# Mutating a minibinder against a type III secretion system effector

The target was a type III secretion system effector protein from Pseudomonadota.

Target sequence: MDVDMDACVVINLAQDGFDSIGTHGLSSCVCICAKGKNPRGHDILGLLHYPGIQDAQDALSEIRDDMREEGVRKPDIFLVGGMISNQDELGSFEIERDLLALGHDFNIVGAKLHPSMSDRNGEENAINLVMTADGIYYYKSW

Starting binder sequence: MRYRKRGYDIERDVRLYEEDGYPIVEFNYRITSPSGKVFLLQYSMPLDDKEKTVRRVNEYLEAIIQ

The predicted pose of the binder on its target:
């Protein structure tokens, strides 16, 4: 299951015919990854490809509420992505900081930030990400 | 390195490595709250931006610890 920029998708691994959820082209965006089990023990995975346009609280609320509709009351949240740039407007520091500040409220349990870097000209070393029941995996898009 | 701040246990490892000829510093934090909850932070930056890196890592830690 592929998640486009600014989209939020939640899947049930036992019922929806997918064994993974993923996204592509993470550079300055942060992928908000959600995981939990419903009351029947099904693995529920969520992904929001967050570009920082909406408020961090609204983005976290969206994926939390979508996970709750699938029966996961308190999903574990992981952040993956973000980019360092010499030009601060091309980087993602404020997005990352705003998300991290909400970690207690939204059960953010970890982050892997800046798995790639832009160069001084803004050329992207974007990553692609796949989440399974077993973990979160990412790789270079080029 | 280990230390405490406002009741949080903070373990920090720093790795230096090279990617495509560029020196990279990677910070790995294990932050344990007073209640025992663990947060794992990995943060990578080019080495040549050290002062900015230290400032921003401190901002992230303050956001997590609150």
């Amino acid at each position: 299951m592929d998640v486009d920029m600014d989209a939020c998708v939640v899947i049930n691994l036992a019922q929806d015919g997918f064994d993974s959820i993923g996204t592509h082209g993470l550079s300055s965006c942060v992928c908000i990854c959600a995981k939990g089990k419903n009351p029947r023990g099904h693995d529920i995975l969520g992904l929001l490809h967050y570009p920082g346009i909406q408020d961090a609280q609204d983005a976290l609320s969206e994926i939390r509420d979508d996970m709750r509709e699938e029966g996961v009351r308190k999903p574990d949240i992981f952040l993956v992505g973000g980019m360092i740039s010499n030009q601060d407007e091309l980087g993602s520091f404020e997005i990352e900081r705003d998300l991290l500040a909400l970690g207690h409220d939204f059960n953010i349990v970890g982050a892997k930030l800046h798995p790639s870097m832009s160069d001084r000209n803004g050329e992207e070393n974007a990553i692609n990400l796949v989440m399974t029941a077993d973990g979160i995996y990412y790789y270079k898009s080029w | 390195m280990r230390y405490r701040k406002r009741g949080y246990d903070i373990e920090r490892d720093v790795r230096l490595y090279e990617e495509d000829g560029y020196p990279i510093v990677e910070f790995n934090y294990r932050i344990t709250s007073p209640s025992g909850k663990v947060f794992l932070l990995q943060y990578s930056m080019p080495l040549d931006d050290k002062e900015k890196t230290v400032r921003r890592v401190n901002e992230y830690l303050e956001a997590i610890i609150q």

Every structure and outcome here came from a computed prediction, not a laboratory measurement.

## The paired strand and its flanks

The first mutant, V38I with Q42E, was predicted to be harmless, and the starting design remained the best so far. Both positions lay on the binder's fourth strand, which paired with a target strand. Ile38, like the valine, only grazed target Val109. Glu42 kept the backbone hydrogen bonds to target Ala111 and Leu113 and turned a hydrogen bond with target Lys112 into a salt bridge, perhaps too exposed to water to add much.

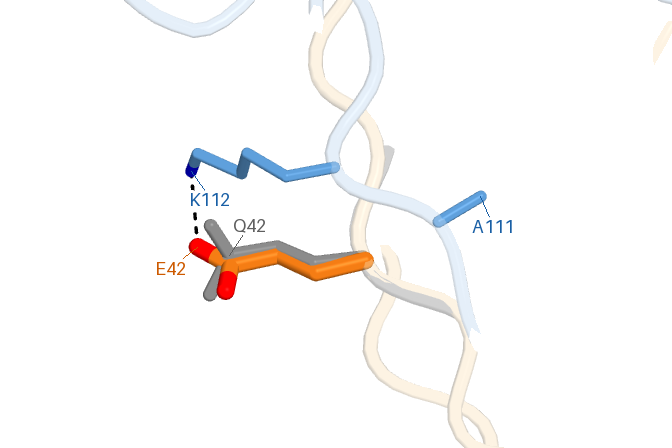
Q42E beside target Ala111 and Lys112, with the old side chain gray, the new one orange and target residues blue. Each close-up shows one of several predicted models, with close polar atoms joined by dashes; a bond that most other predictions lack is treated as absent in the text.

E19R with R56E left predicted affinity about level. On the binder's second strand, Arg19 traded a salt bridge with target Lys140 for hydrogen bonds to the backbone of target His114 and Pro115. On the helix, Glu56 lost the bridge to target Asp88 but still rested on target Phe93. Neither bridge seemed indispensable.

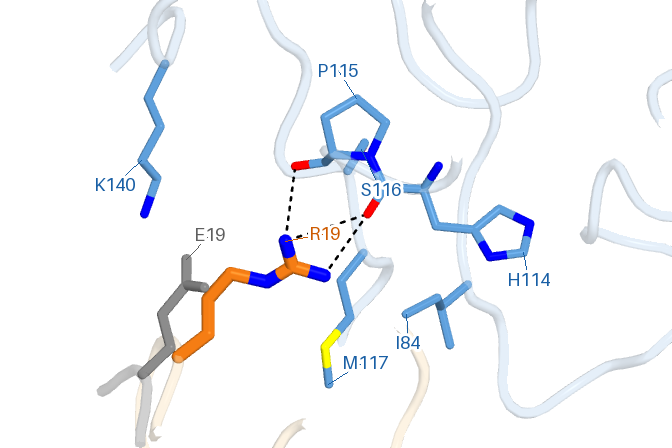
E19R with target Ile84, His114, Pro115, Ser116, Met117 and Lys140.

F39I with Q42P was predicted to be harmful, and the binder could no longer be placed reliably on the target. Binder Phe39 had covered target Leu100 and the stretch from Ile108 to Ala111, while binder Gln42 had taken part in the strand pairing. Proline lacks the amide hydrogen that such pairing needs, making it the likelier culprit, although the mutations were not separated.

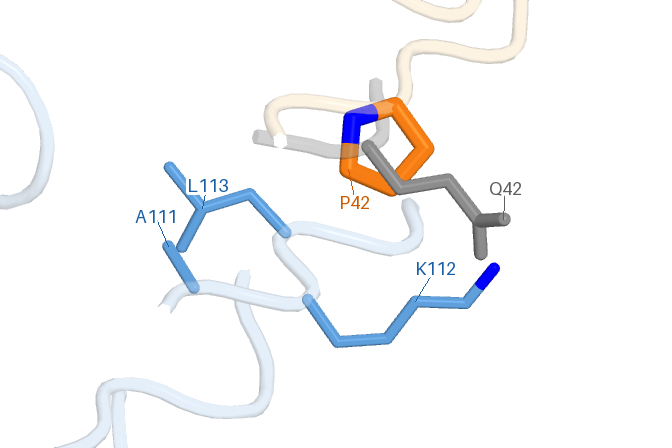
Q42P opposite target Ala111, Lys112 and Leu113.

Q42S with S44Q was predicted to be harmless. Binder Ser42 reproduced the glutamine's contacts, and binder Glu26 gained a salt bridge to target Lys112. Gln44 replaced a backbone hydrogen bond to target His114 with one to target Leu113, while leaning against the histidine. Position 42 appeared to matter more for its backbone than for its side chain.

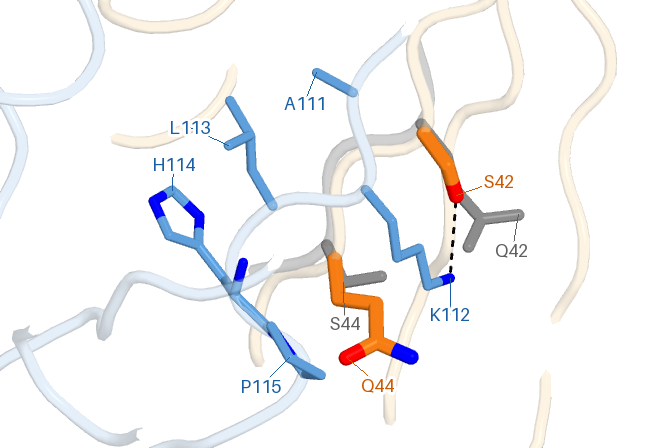
S44Q and Q42S along target Ala111 to Pro115.

With D20N and K37D, predicted affinity hardly moved. Binder loop position 20 made no lasting contact in either form. Binder Lys37 had hydrogen-bonded to target Asn107 while sitting near the like-charged target Lys74, and Asp37 disengaged altogether. Relief of that repulsion may have offset the lost bond.

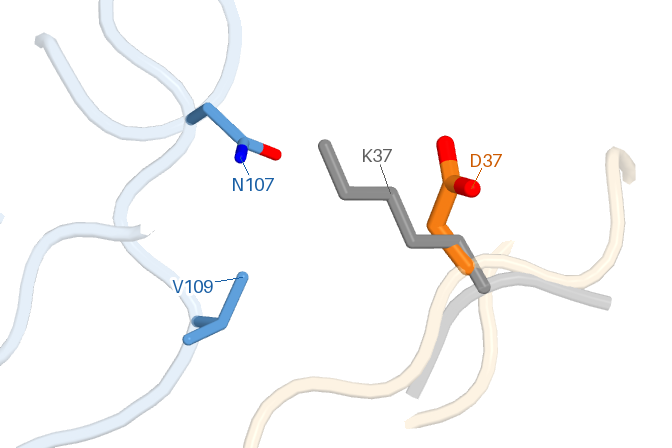
K37D near target Asn107 and Val109.

Y22R, on the binder's third strand, was predicted to be harmless. The tyrosine had no stable partner, whereas the arginine reached the backbone of target Ser118. That hydrogen bond probably bought little because it required a long, flexible side chain to hold still.

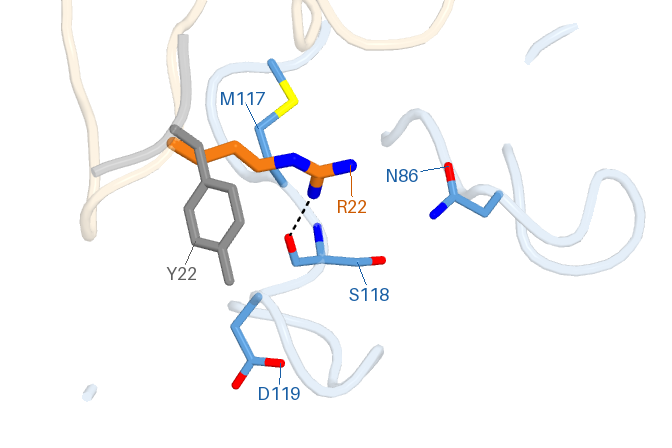
Y22R with target Asn86, Met117, Ser118 and Asp119.

L40E with R56E made no real difference to predicted affinity. Binder Glu40 preserved the backbone hydrogen bonds to target Val109 and Ala111, suggesting that the leucine side chain had contributed little. Binder Glu56 again gave up target Asp88 and stayed against target Phe93. No mutation had yet been carried forward.

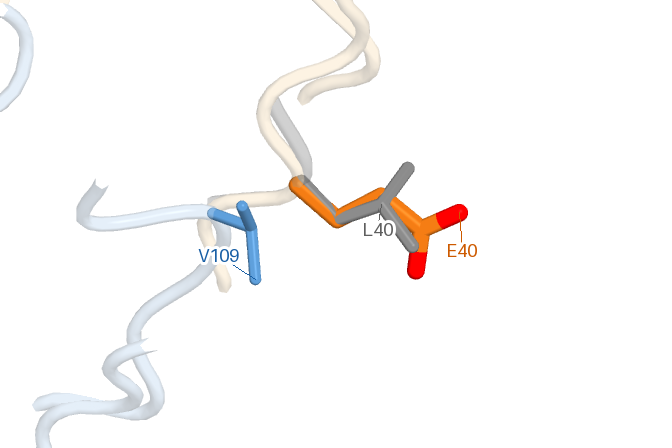
L40E next to target Val109.

## Around target Leu113 and Phe93

L41V was predicted to be harmless and was not kept. Binder Leu41 had lain against target Leu113, but the shorter valine only brushed target Ala111. On the binder's helix, Tyr60 also lost touch with target Leu113, and Ala63 with target Leu100. The contacts did not explain why these losses were tolerated.

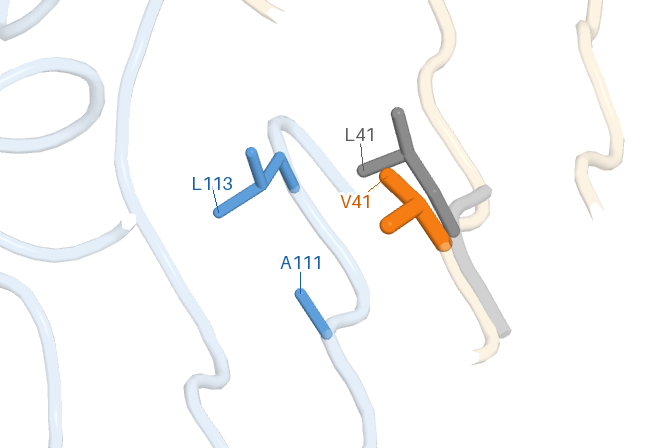
L41V facing target Ala111 and Leu113.

With Y43L, predicted affinity rose sharply, and this mutant became the best design so far. On the fourth strand, the leucine touched target Leu113 and His114 just as the tyrosine had, but its neighbours shifted. Binder Leu41 met target Ala111, binder Ser44 settled against target His114, and binder Tyr60 hydrogen-bonded to that histidine.

Meanwhile, binder Arg56 and Glu59 lost their salt bridges to target Asp88 and Arg97, and binder Tyr60 left that arginine. A compact aliphatic side chain probably fitted this largely nonpolar spot better than a bulky phenol, letting strand and helix seat well enough to outweigh those losses.

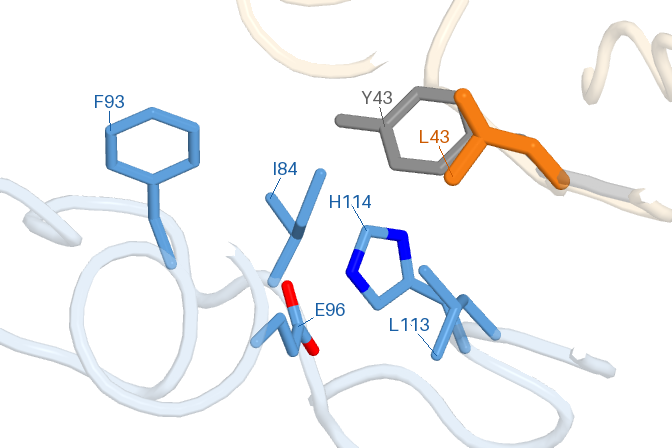
Y43L among target Ile84, Phe93, Glu96, Leu113 and His114.

Adding E59P and Q66N to that design was predicted to be harmful. Binder Pro59 still touched target Phe93, but the shorter Asn66 lost the glutamine's hydrogen bond to the backbone of target Ala101. Binder Arg56 regained target Asp88 while leaving Phe93, and binder Tyr60 came off target Leu100. Proline may have distorted the helix, though either mutation could have contributed.

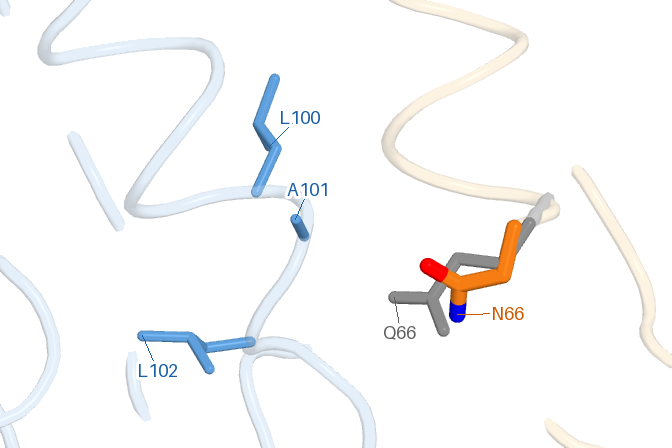
Q66N near target Leu100, Ala101 and Leu102.

With L41R and L43M, predicted affinity fell steeply, and no dependable bound arrangement emerged. Both binder leucines had contacted target Leu113, with Leu41 also reaching target Ala111. Burying an arginine's charge among these nonpolar residues was the most plausible cause, but the methionine could not be cleared.

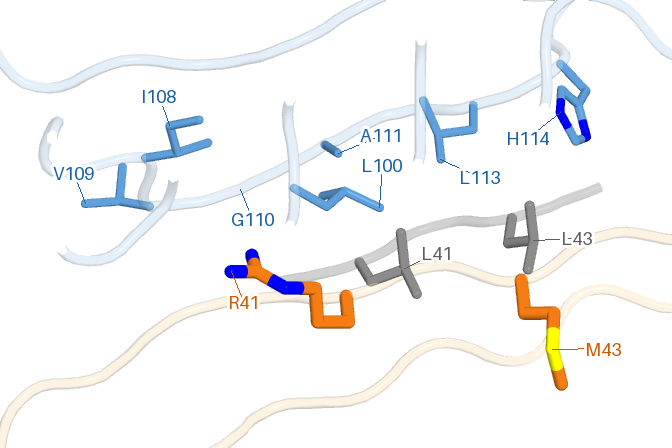
L41R and L43M laid onto the earlier design's pose, with target Leu100, Ile108 to Ala111, Leu113 and His114.

Y22E with R56V was predicted to be harmless and was not retained. Binder position 22 moved from target Arg120 to Met117, and Val56 kept the contact with target Phe93. Binder Glu59 recovered its salt bridge to target Arg97, while binder Tyr60 exchanged its hydrogen bond to target His114 for one to the Phe93 backbone. The gains and losses seemed to balance.

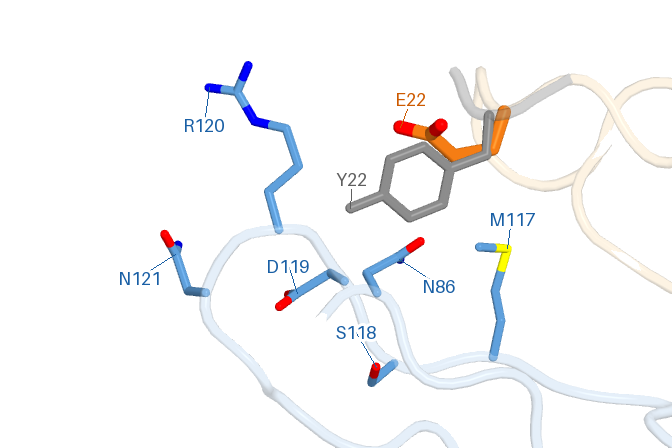
Y22E beside target Asn86 and the loop from Met117 to Asn121.

## The rims at target His104 and Met117

K37H with F39L was predicted to be helpful, and both joined Y43L in the best design so far. Binder His37 nestled against target His104 and Asn107 and hydrogen-bonded to the backbone of target Ile108, without the lysine's charge near target Lys74. Leu39 held target Ile108, Val109 and Gly110 but no longer reached Leu100 or Ala111. Farther away, binder Asp48 gained a salt bridge to target Arg120.

Removing the lysine had not helped in the K37D mutant, so the ring's new contacts, an easier fit for leucine, or both probably mattered more than charge relief alone.

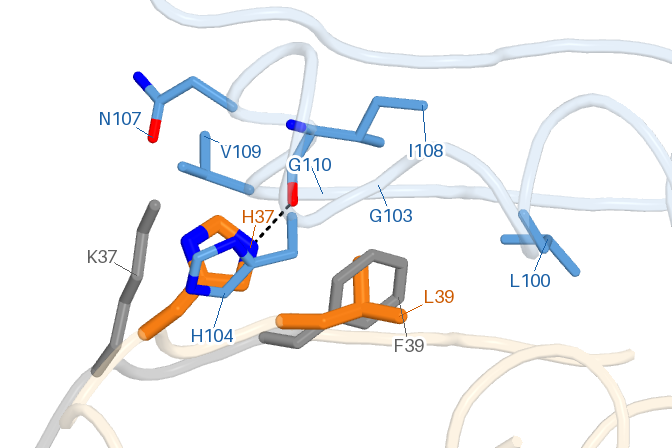
F39L and K37H with target Leu100, Gly103, His104 and Asn107 to Gly110.

D20Q with I24M left predicted affinity essentially unchanged. Binder Asp20 had by now formed a salt bridge with target Lys140, which Gln20 exchanged for contact with target Met117. Binder Met24 and Pro46 lost hold of that methionine as binder Tyr22 picked it up, so its coverage seemed merely to be redistributed.

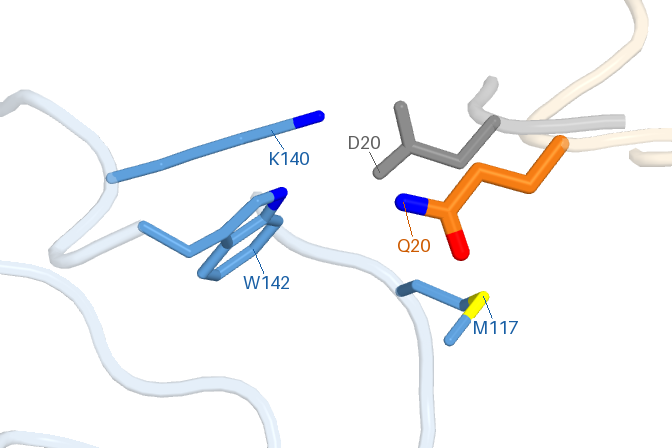
D20Q near target Met117, Lys140 and Trp142.

With I24S and D49E, predicted affinity rose, and both were carried into the best design so far. On the third strand, Ser24 still touched target Met117, while Glu49, at a previously unengaged loop position, just skimmed target Asn86. Binder Glu19, Asp20 and Tyr22 gained contacts with target Met117, Ser118 and Arg120, respectively. The smaller serine may have let this target loop approach the binder's sheet, although neither mutation was tested alone.

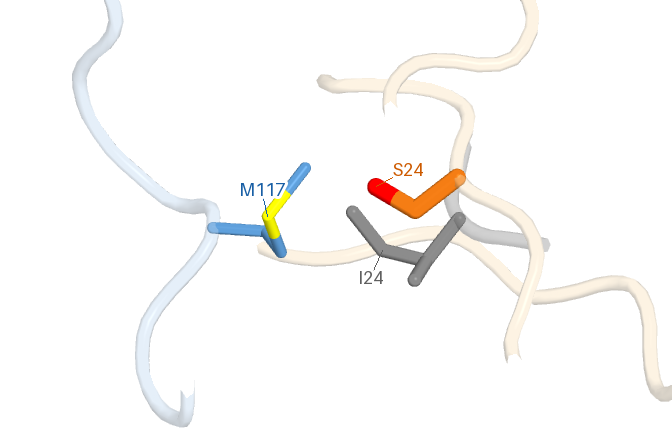
I24S against target Met117.

## Across the binder's sheet

H37F with Q42E was predicted to be harmless and was not kept. Binder Phe37 spread over target Gly103, His104 and Asn107 to Val109, but lacked the histidine's hydrogen bond to target Ile108. Broader contact apparently compensated for that bond. Binder Glu42 again bridged to target Lys112 without evident benefit.

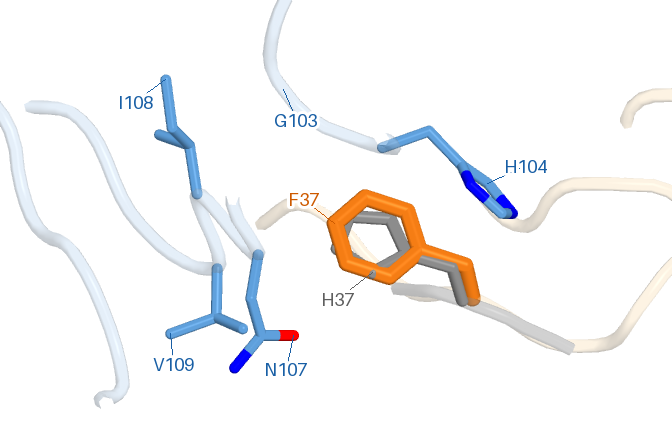
H37F with target Gly103, His104, Asn107, Ile108 and Val109.

E19T with E59M was predicted to be harmful. Binder Glu19 had lain along target Ser116 to Ser118, hydrogen-bonded to the Met117 backbone and paired with target Lys140, whereas threonine scarcely reached Met117. Binder Asp20 and Tyr22 also shed contacts, while Met59 stayed on target Phe93.

The losses pointed toward position 19 without isolating it. Arginine had been tolerated there in the starting design, so reach may have mattered more than charge.

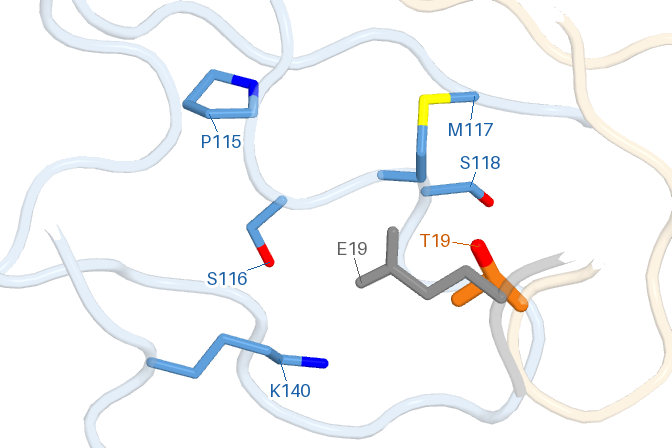
E19T beside target Pro115 to Ser118 and Lys140.

With E26R and L43F, predicted affinity fell. Binder position 26 had no persistent partner before or after. Phe43 still met target Leu113, but binder Leu41 lost target Ala111, and binder Asp20 and Tyr22 lost target Ser118. An aromatic ring may again have hindered close seating, as suspected for tyrosine, though an arginine near target Lys112 could also have been unfavourable.

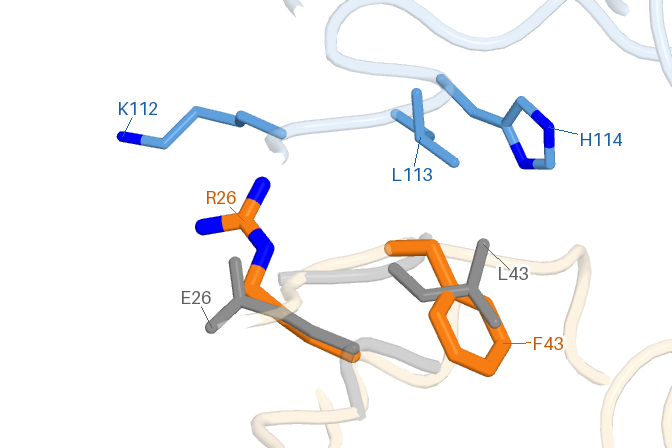
L43F and E26R with target Lys112, Leu113 and His114.

H37N with L39W was predicted to be very harmful. Binder Asn37 lost the histidine's contacts with target His104 and Ile108, and binder Ser35 lost its hydrogen bond to target His104. Trp39 touched more than leucine had, adding target Leu100, Ala111 and a hydrogen bond to the Ile108 backbone. Its bulk may have pushed the neighbouring binder loop away, or losing the histidine may itself have been costly.

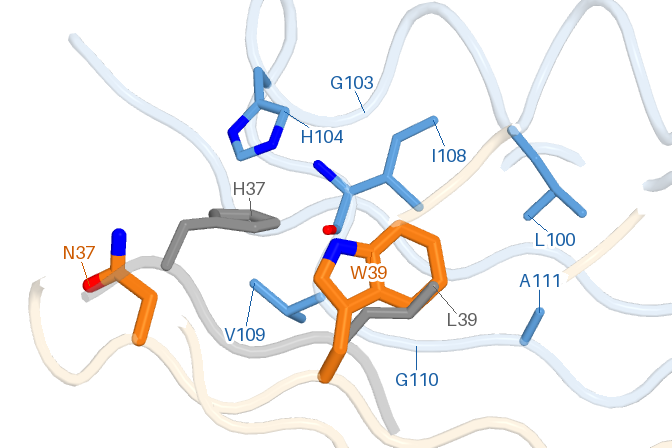
L39W and H37N with target Leu100, Gly103, His104 and Ile108 to Ala111.

## The whole interface

The best design overall carried I24S, K37H, F39L, Y43L and D49E. Its predicted affinity was far above that of the start, and its interface was modelled with confidence.

Final binder sequence: MRYRKRGYDIERDVRLYEEDGYPSVEFNYRITSPSGHVLLLQLSMPLDEKEKTVRRVNEYLEAIIQ

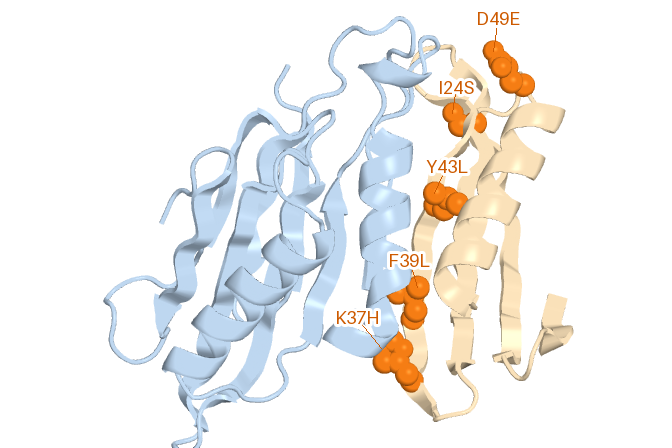
The final complex, with the target pale blue, the binder pale orange and side chains that differ from the start as orange spheres.

The predictions favoured a binder whose backbone at positions 40, 42 and 44 paired with target Val109, Ala111 and Leu113, and they tolerated different side chains at those positions. Alongside them, they favoured medium-sized aliphatic residues at binder positions 39, 41 and 43. Leu43 had the clearest support, since it gave a large predicted gain on its own.

At one rim, the favoured designs placed a ring, histidine or phenylalanine, at binder position 37 against target His104. At the other, they had a long polar side chain at 19 and a small one at 24 beside target Met117, although these preferences came from paired mutations. The binder's helix covered target Phe93 and Leu100, with Tyr60 touching both and hydrogen-bonding to target Glu96 and His114, and Ile64 adding nonpolar contact.

With the same caution about pairs, the predictions argued against proline in the paired strand or the helix, a charge at binder position 41, an aromatic ring at 43 and tryptophan at 39. Individual salt bridges often came and went with little effect. What the predictions favoured most was intact strand pairing, with nonpolar side chains sized to fit beside it.